The surface this binder covers is built mostly from strands, with loops around the rim and a little helix at one side, and it mixes greasy patches with charged ones. It belongs to a DUF6916 domain-containing protein from unclassified Oceanicaulis, and the binder is a nanobody, a single antibody domain that reaches its target mainly through three loops: CDR1, CDR2 and CDR3. Both chains are numbered sequentially from their first residue.

The target: MKPIENLTVDDFKPLVGQNFTLAHNHTLVLKEIDTRDAPHPDFRAPFSLIFSGPEALKLADVVPVQHDAIGELELMVHRIASPKGAQFEIVFN

The starting binder: EVQLVESGGGLVQTGDSLRLSCAASGSEFGETIEAWFRQAPGKQRELVARVNFGDETRYADFAKVRFTISRDTAKQTVYLQMSSLRPEDTAVYYCAVMVIAVAYWGQGTQVTVSS

Backbone model:
């Protein structure tokens, strides 16, 4: 199990399309990963995990995020604007 | 180690503009994600806007036309420019620095928009 600070986009790429459990009782689907160039070569490149989920769900807090490949981590999740319905972002910087 | 000081809140009228500021004490701005959140009485906290490396921004639906987040890394300050304010924008506005899964919060600044 990797520490949070050592996770990279490669740990999540194979999980696109799969279900994650957020806040112990919500199933969300990892839809895409947005990446950016690292601001300095010595830093991990920042990336965002973009989930789809229920229209009524409102998250803006640190919650448990679970998937068999990563275990359970406490991650900041917030809802973002999307023309495609309810989407949620976790930002790794 | 990161301390955040918000300013610029207050009582304004519908249609006014207001600029919130958040200054960091510490050396970490520019390598982190800065954000504004808000919480109105009886409601859940919600993202207003965040800025990432390279000054890429994302907004909540309610904010993306009327509000602008910006950052001055030389001053270690993040701003929220709010325009065309409405009574439903009344809330405590929180500055946050997000480092992966960890959020560091300011104390909040009250914005009250009267009709």

Everything said here about structure and binding is computed; none of it has been measured.

In the starting model, CDR1 rests E31 on the target's F43 and I33 on its V91 and N93. In CDR2, R50 and R58 form salt bridges with the target's E89, E56 pairs with R36, and F53 lies on P39 and P46. CDR3 runs past M76, H78, F92 and N93. Framework residues join in too: R45 pairs with the target's D61, while F37, L47 and W105 add greasy contacts around M76 and H78. Each question below compares a variant with the parent sequence, the best design so far. Try a guess before reading on.

Would it be possible to say how binding shifts, if at all, when E31Y, G54D, M98L and I100W go in together? In the parent sequence, E31 lies on the target's F43 and G54 has no steady contact. M98 packs on M76 and H78, I100 packs on I4 and F92, and both form backbone H-bonds to N93. Binding is predicted to shift upward, by a large margin, so all four edits are carried forward. Y31 now packs on the target's P39 and F43, D54 forms a salt bridge with R36, L98 keeps M76, and W100 packs on E5. An aromatic ring probably suits P39 and F43 better than a charged acid does, though four edits share the gain.

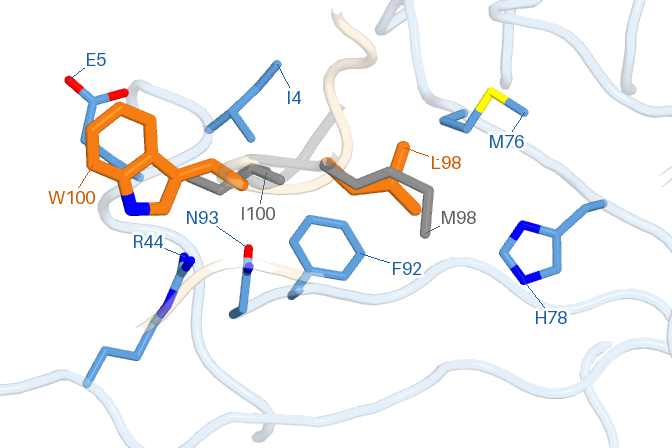
M98L and I100W in close-up, with old side chains gray, new ones orange, and the target's I4, E5, R44, M76, H78, F92 and N93 blue. In every panel, a dashed line is a polar contact in that particular model; the discussion ignores those that don't recur across predictions.

Does the pair R50I and R58K, both in CDR2, impair binding? R50 forms a salt bridge with the target's E89; R58 pairs with D34 and E89 and packs on I80. Yes, binding is predicted to be badly impaired, and the parent sequence stays. The model finds no trustworthy placement for the variant, so there are no new contacts to read. Isoleucine gives up the positive charge facing E89 while lysine keeps one, so R50I is the likelier culprit, but the pair doesn't separate them.

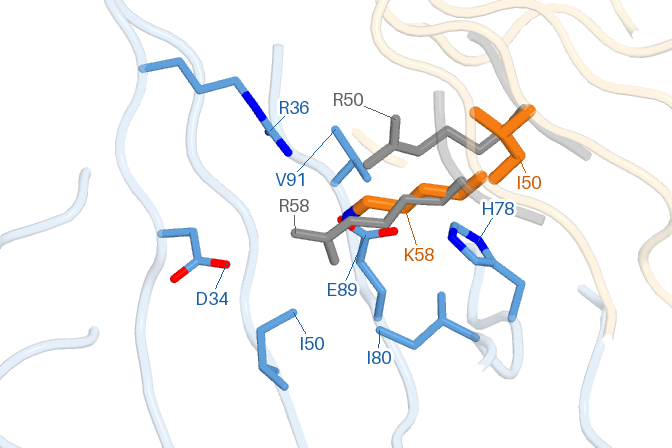
R50I and R58K in close-up, with the target's D34, R36, I50, H78, I80, E89 and V91.

What would you expect if I33T and L98A were applied to the binder? I33, in CDR1, packs on the target's V91 and N93. L98, in CDR3, packs on M76 and forms a backbone H-bond to N93. Expect much weaker binding, by the prediction; neither edit is kept. Again the modelled pose is too uncertain to interpret. Both edits cut back greasy side chains that face greasy target residues, which may be the cause, but either one could carry the loss.

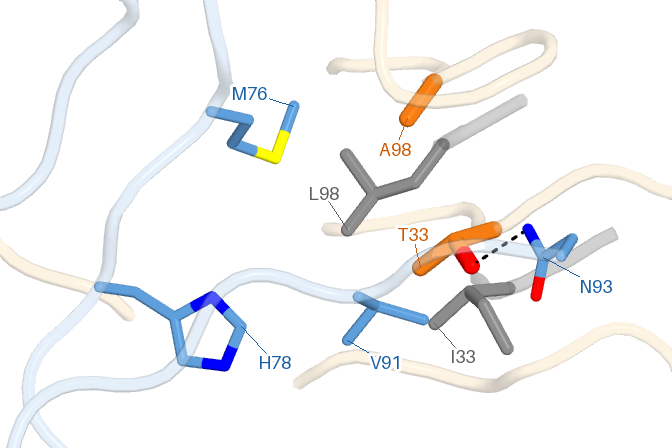
I33T and L98A in close-up, with the target's M76, H78, V91 and N93.

Is Y31N, made together with A101G, likely to be harmful to binding? Y31 packs on the target's P39 and F43 and forms a backbone H-bond to N93. A101 packs on L75 and F92, and its backbone bonds to the backbones of M76 and V91. Yes, likely harmful: the predicted loss is plain, though not among the largest, and the parent sequence stands. N31 keeps the bond to N93 but leaves P39 and F43, while G101 makes only slight contact and loses its backbone bonds. Trading an aromatic ring for a polar amide probably costs greasy contact, but A101G may share the blame.

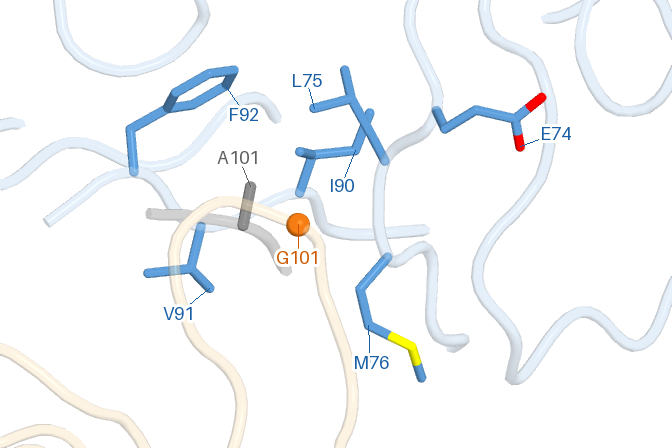
A101G in close-up, with the target's E74, L75, M76, I90, V91 and F92.

How does a variant with Y31I, F53W, D54S and V99I stack up against the parent sequence? Y31 lies on the target's P39 and F43, F53 packs on P39 and P46, D54 forms a salt bridge with R36, and V99 only brushes N93. Far behind it, the prediction says, and none of the four is kept. The model offers no dependable arrangement of the interface. D54S removes the negative charge opposite R36, one plausible cause among four edits that can't be told apart.

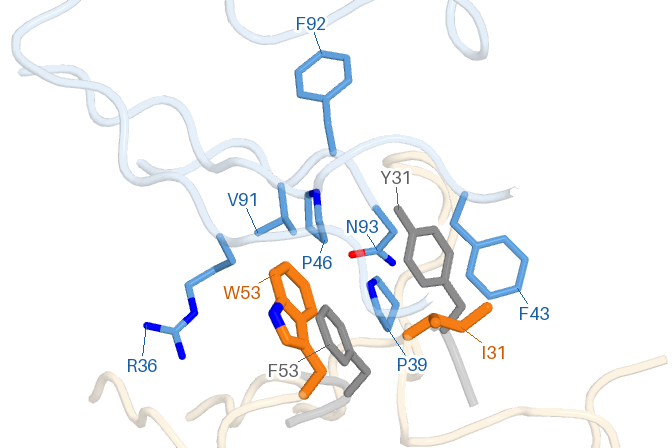
Y31I and F53W in close-up, with the target's R36, P39, F43, P46, V91, F92 and N93.

Is E56S, a single edit in CDR2, a gain or a loss for binding? In the parent sequence, E56 packs on the target's R36. Seemingly a loss, and a large one as predicted, so E56 stays. S56 hardly reaches R36, and the backbone H-bonds from L98 and W100 to the target's N93 disappear as well. The likely reason is charge: serine is short and neutral, so it can't answer the positive R36 as glutamate can. With only one edit made, the predicted loss belongs to it.

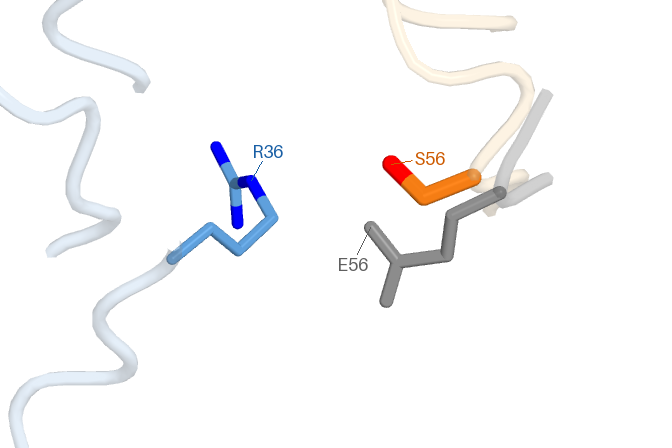
E56S in close-up, with the target's R36.

How does binding shift, if at all, with N52K and Y59M? N52, in CDR2, touches the target's R36 only lightly. Y59, at the far end of that region, bonds through its backbone to the backbone of A81. It shifts sharply downward in the prediction, and the parent sequence is unchanged. No reliable pose comes out of the modelling. Lysine brings a second positive charge close to R36, so repulsion is a fair guess; the known contact at 59 is a backbone one and doesn't explain what Y59M does.

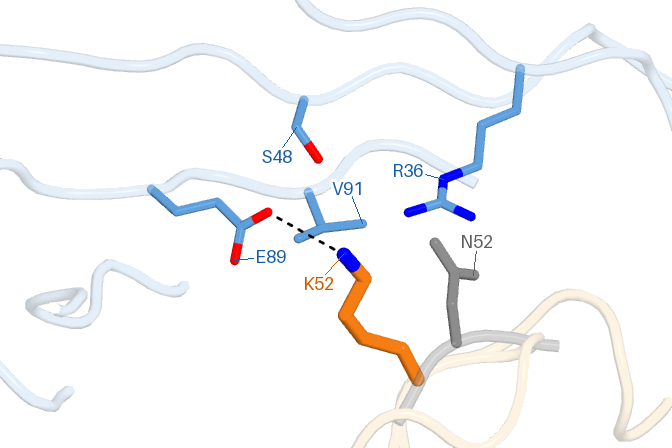
N52K in close-up, with the target's R36, S48, E89 and V91.

Do Y59T and A103G together impair binding to the target? Y59 holds the same backbone bond to the target's A81, and A103, in CDR3, packs on M76. Yes, severely, according to the prediction, and both edits are dropped. The variant's interface can't be modelled with any assurance. Glycine has no side chain to set against M76, which may hurt, but that small loss hardly accounts for so large a drop, and Y59T can't be ruled out.

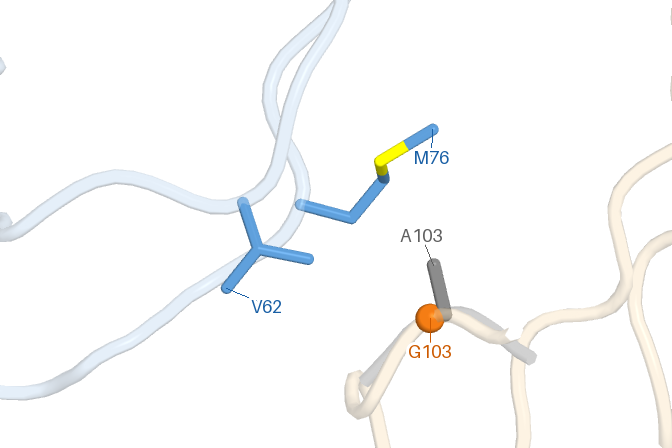
A103G in close-up, with the target's V62 and M76.

What would you expect from I33A alone? I33 sits in CDR1 and packs on the target's V91 and N93. Expect stronger binding: the predicted gain is plain, and A33 enters the parent sequence. A33 only grazes V91 and N93, but N52 gains an H-bond to N93, and F53 now packs on R36 and N93. In exchange, E56 loses its packing on R36, and L98 and W100 lose their backbone bonds to N93. A smaller side chain may give CDR2 room to settle, though the mixed contacts don't fully explain the gain.

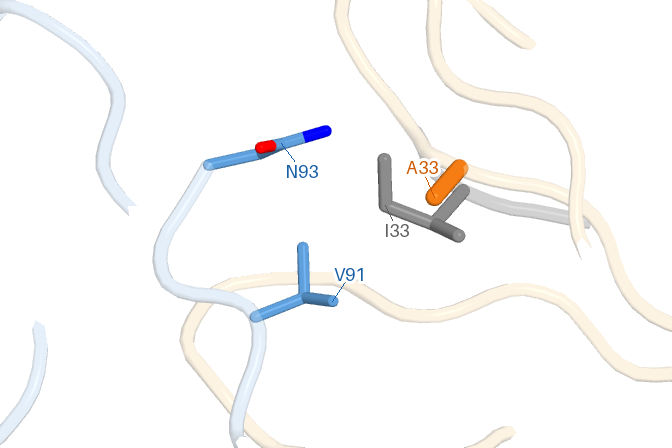
I33A in close-up, with the target's V91 and N93.

Are N52D and F53Y, neighbors in CDR2, likely to be harmful? N52 packs on the target's R36 and H-bonds to N93. F53 packs on R36, P39, P46 and N93. Yes, likely very harmful by the prediction, so N52 and F53 remain. D52 makes only light contact with V91 and N93. Y53 keeps P39 and P46 and its side chain H-bonds to the backbone of D37, but it leaves R36 and N93. Perhaps the added hydroxyl fits less well than a plain ring, yet the contacts don't account for so large a loss.

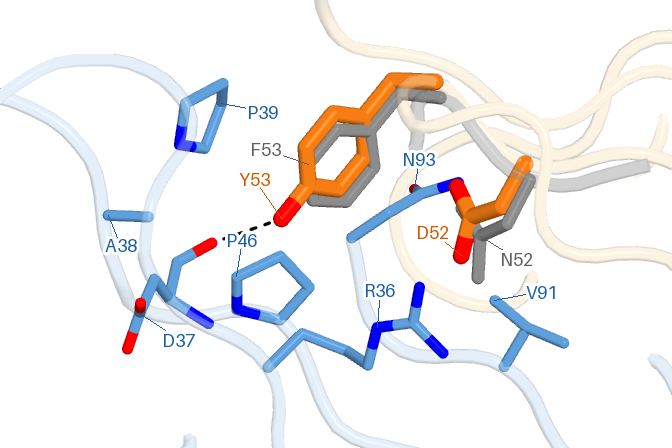
N52D and F53Y in close-up, with the target's R36, D37, A38, P39, P46, V91 and N93.

How does the variant with F53L and A103L compare with the parent sequence? F53 covers the target's R36, P39, P46 and N93, and A103 packs on M76. Far behind it, as predicted, and neither leucine is kept. There is no settled model from which to read new contacts. Leucine is greasy but has no aromatic ring to lay on the prolines, and at 103 it is bulkier than alanine; either change could be responsible.

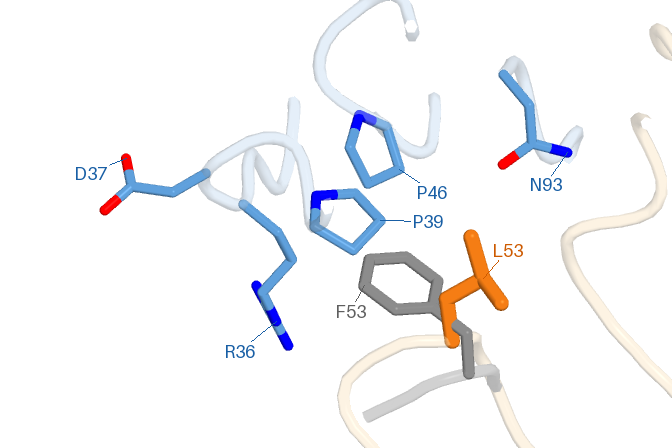
F53L in close-up, with the target's R36, D37, P39, P46 and N93.

Would you call R58K with A101G a gain or a loss for binding? R58 pairs with the target's D34 and E89 and packs on I80 and E89. A101 packs on L75 and F92 and bonds, backbone to backbone, with M76 and V91. Seemingly a gain, a plain one in the prediction, and both edits join the parent sequence. K58 keeps I80 but not the salt bridges; G101 keeps both backbone bonds. W100 now packs on I4, and its side chain H-bonds to I4's backbone. Glycine's small size may let CDR3 lie closer, but the pair shares the credit.

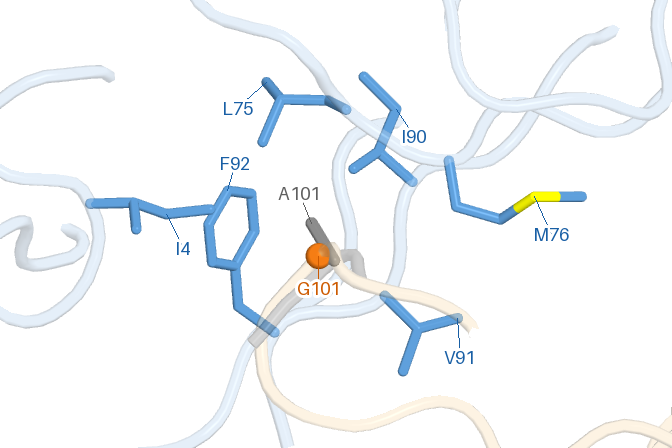
A101G in close-up, with the target's I4, L75, M76, I90, V91 and F92.

Can you say how binding shifts, if at all, with R50N, Y59P, W100F and G101T? R50 forms a salt bridge with the target's E89, despite having the like-charged R36 nearby. Y59 and G101 bond through their backbones to A81 and to M76 and V91. W100 packs on I4, R44, F47, F92 and N93, with its side chain bonded to I4's backbone. Binding shifts far downward in the prediction, and all four edits are set aside. The pose can't be relied on. Phenylalanine has no polar group to replace the tryptophan's bond to I4, but that is one possible cause among several.

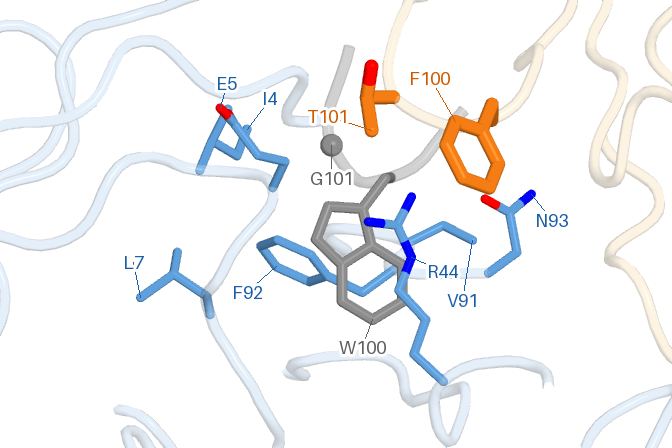
W100F and G101T laid onto the earlier design's pose, with the target's I4, E5, L7, R44, V91, F92 and N93.

Does pairing Y31H with W100E impair binding? Y31 packs on the target's F43. W100 covers I4, R44, F47, F92 and N93 and H-bonds to I4's backbone. Yes, the predicted damage is large, and the parent sequence holds. H31 packs on P39 and F43, while E100 forms a salt bridge with R44 and packs on E5. That new salt bridge probably doesn't repay the loss of a broad aromatic side chain, and E100 also puts one acid beside another, though Y31H may add to the harm.

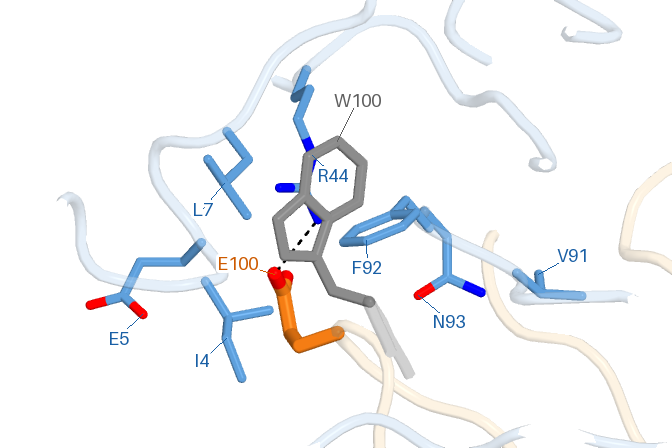
W100E in close-up, with the target's I4, E5, L7, R44, V91, F92 and N93.

What would you expect from T32L and G101Y? T32, in CDR1, barely meets the target's N93, while G101 bonds through its backbone to M76 and V91. Expect much weaker binding, on the prediction, and both edits are rejected. The modelling leaves the new arrangement unresolved. Tyrosine is very bulky for a spot where glycine lies close to the target, so crowding is the likely trouble, although T32L is not cleared.

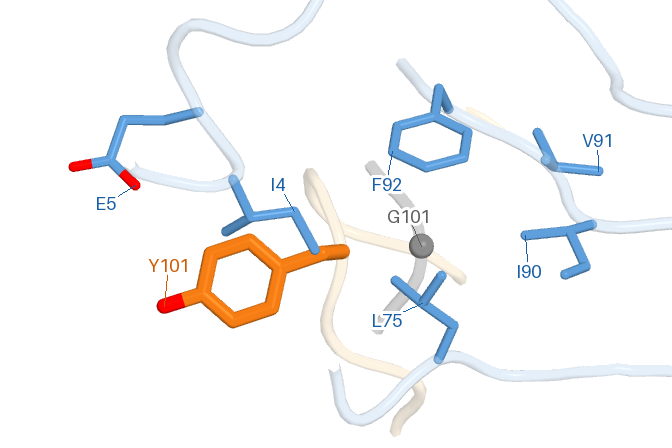
G101Y in close-up, with the target's I4, E5, L75, I90, V91 and F92.

Is the set E28Y, F53Y, E56S and G101A likely to be harmful? E28, in CDR1, has no steady contact. F53 packs on the target's R36, P39, P46 and N93, E56 forms a salt bridge with R36, and G101 holds its backbone bonds to M76 and V91. Yes, and the predicted harm is large, so nothing changes in the parent sequence. Y28 still finds no steady partner, Y53 H-bonds to D37's backbone, S56 scarcely meets R36, and A101 loses both backbone bonds. Losing the charge at 56 probably matters, as it did when E56S was made alone, but the other edits may contribute.

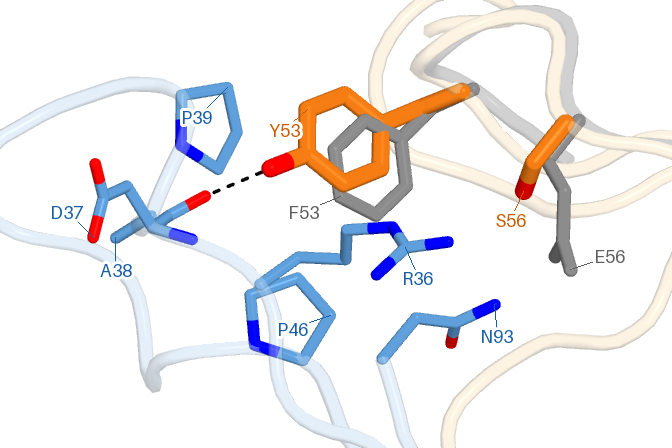
F53Y and E56S in close-up, with the target's R36, D37, A38, P39, P46 and N93.

How does L98S, made alone, stack up against the parent sequence? L98 sits in CDR3, and its listed contact is a backbone H-bond to the target's N93. Far behind it, the prediction says, and L98 stays. No dependable pose emerges. A backbone bond doesn't show why the side chain matters, but swapping a greasy residue for a small polar one near M76 and H78 is a reasonable suspect. This loss rests on one edit.

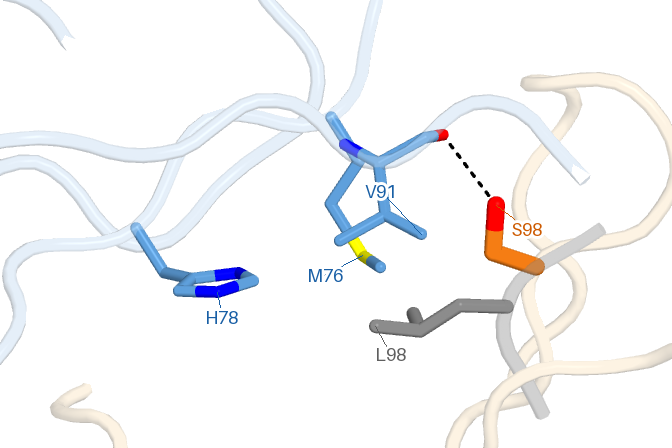
L98S in close-up, with the target's M76, H78 and V91.

Is the combination A33P, N52D, F53Y and G101P a gain or a loss? A33 and N52 touch the target only lightly, F53 packs on R36, P39, P46 and N93, and G101 bonds through its backbone to M76 and V91. Seemingly a loss, and a large one as predicted; the parent sequence is kept. The model gives no firm interface. Proline has no backbone N–H to offer, which may upset the bonding at 101, but four edits at once leave the cause open.

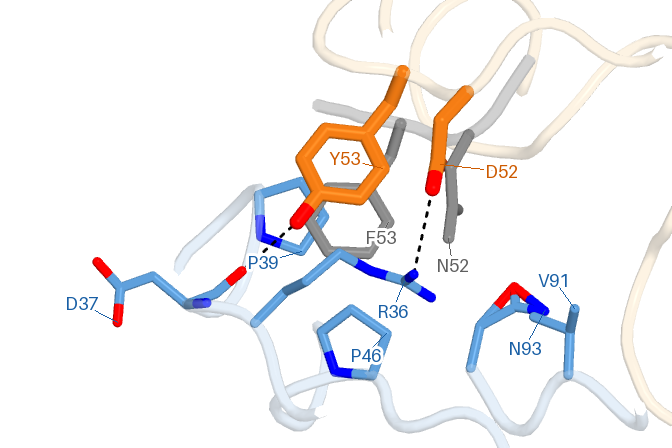
N52D and F53Y in close-up, with the target's R36, D37, P39, P46, V91 and N93.

The best design overall is therefore the parent sequence that took in R58K and A101G, and it is predicted to bind far better than the starting binder.

The best binder: EVQLVESGGGLVQTGDSLRLSCAASGSEFGYTAEAWFRQAPGKQRELVARVNFDDETKYADFAKVRFTISRDTAKQTVYLQMSSLRPEDTAVYYCAVLVWGVAYWGQGTQVTVSS

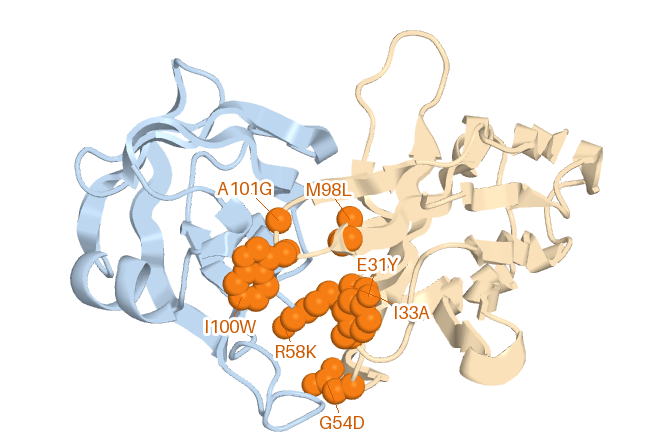
The whole complex, target pale blue and binder pale orange, with the side chains that differ from the start as orange spheres.

What does this target want from a binder? The predictions are clearest where one edit was tried alone. They favor a negative charge at 56 to meet the target's R36, a greasy leucine at 98 near M76, and a small alanine at 33 in place of isoleucine.

Elsewhere edits came together, so the advice is softer. Position 100 seems to want tryptophan, which covers I4, R44, F47 and F92; phenylalanine and glutamate both appear only in losing sets. Position 101 seems to want a very small residue that keeps its backbone bonds to M76 and V91. Glycine does well there beside R58K, while threonine, tyrosine and proline all fall in losing company. Position 53 favors phenylalanine over the prolines, since tryptophan, leucine and tyrosine never appear in a gain, and position 31 favors tyrosine beside F43.

Charge needs the same care. Aspartate at 54 suits R36, and arginine at 50 suits E89. Lysine at 58 is acceptable, having appeared in both a gain and a loss. Asparagine at 52, tyrosine at 59 and alanine at 103 are safest left alone, though no trial isolates them. The things to avoid are stripping the acids that face R36, adding positive charge beside it, putting polar residues where CDR3 meets greasy strands, and placing bulk or proline at 101.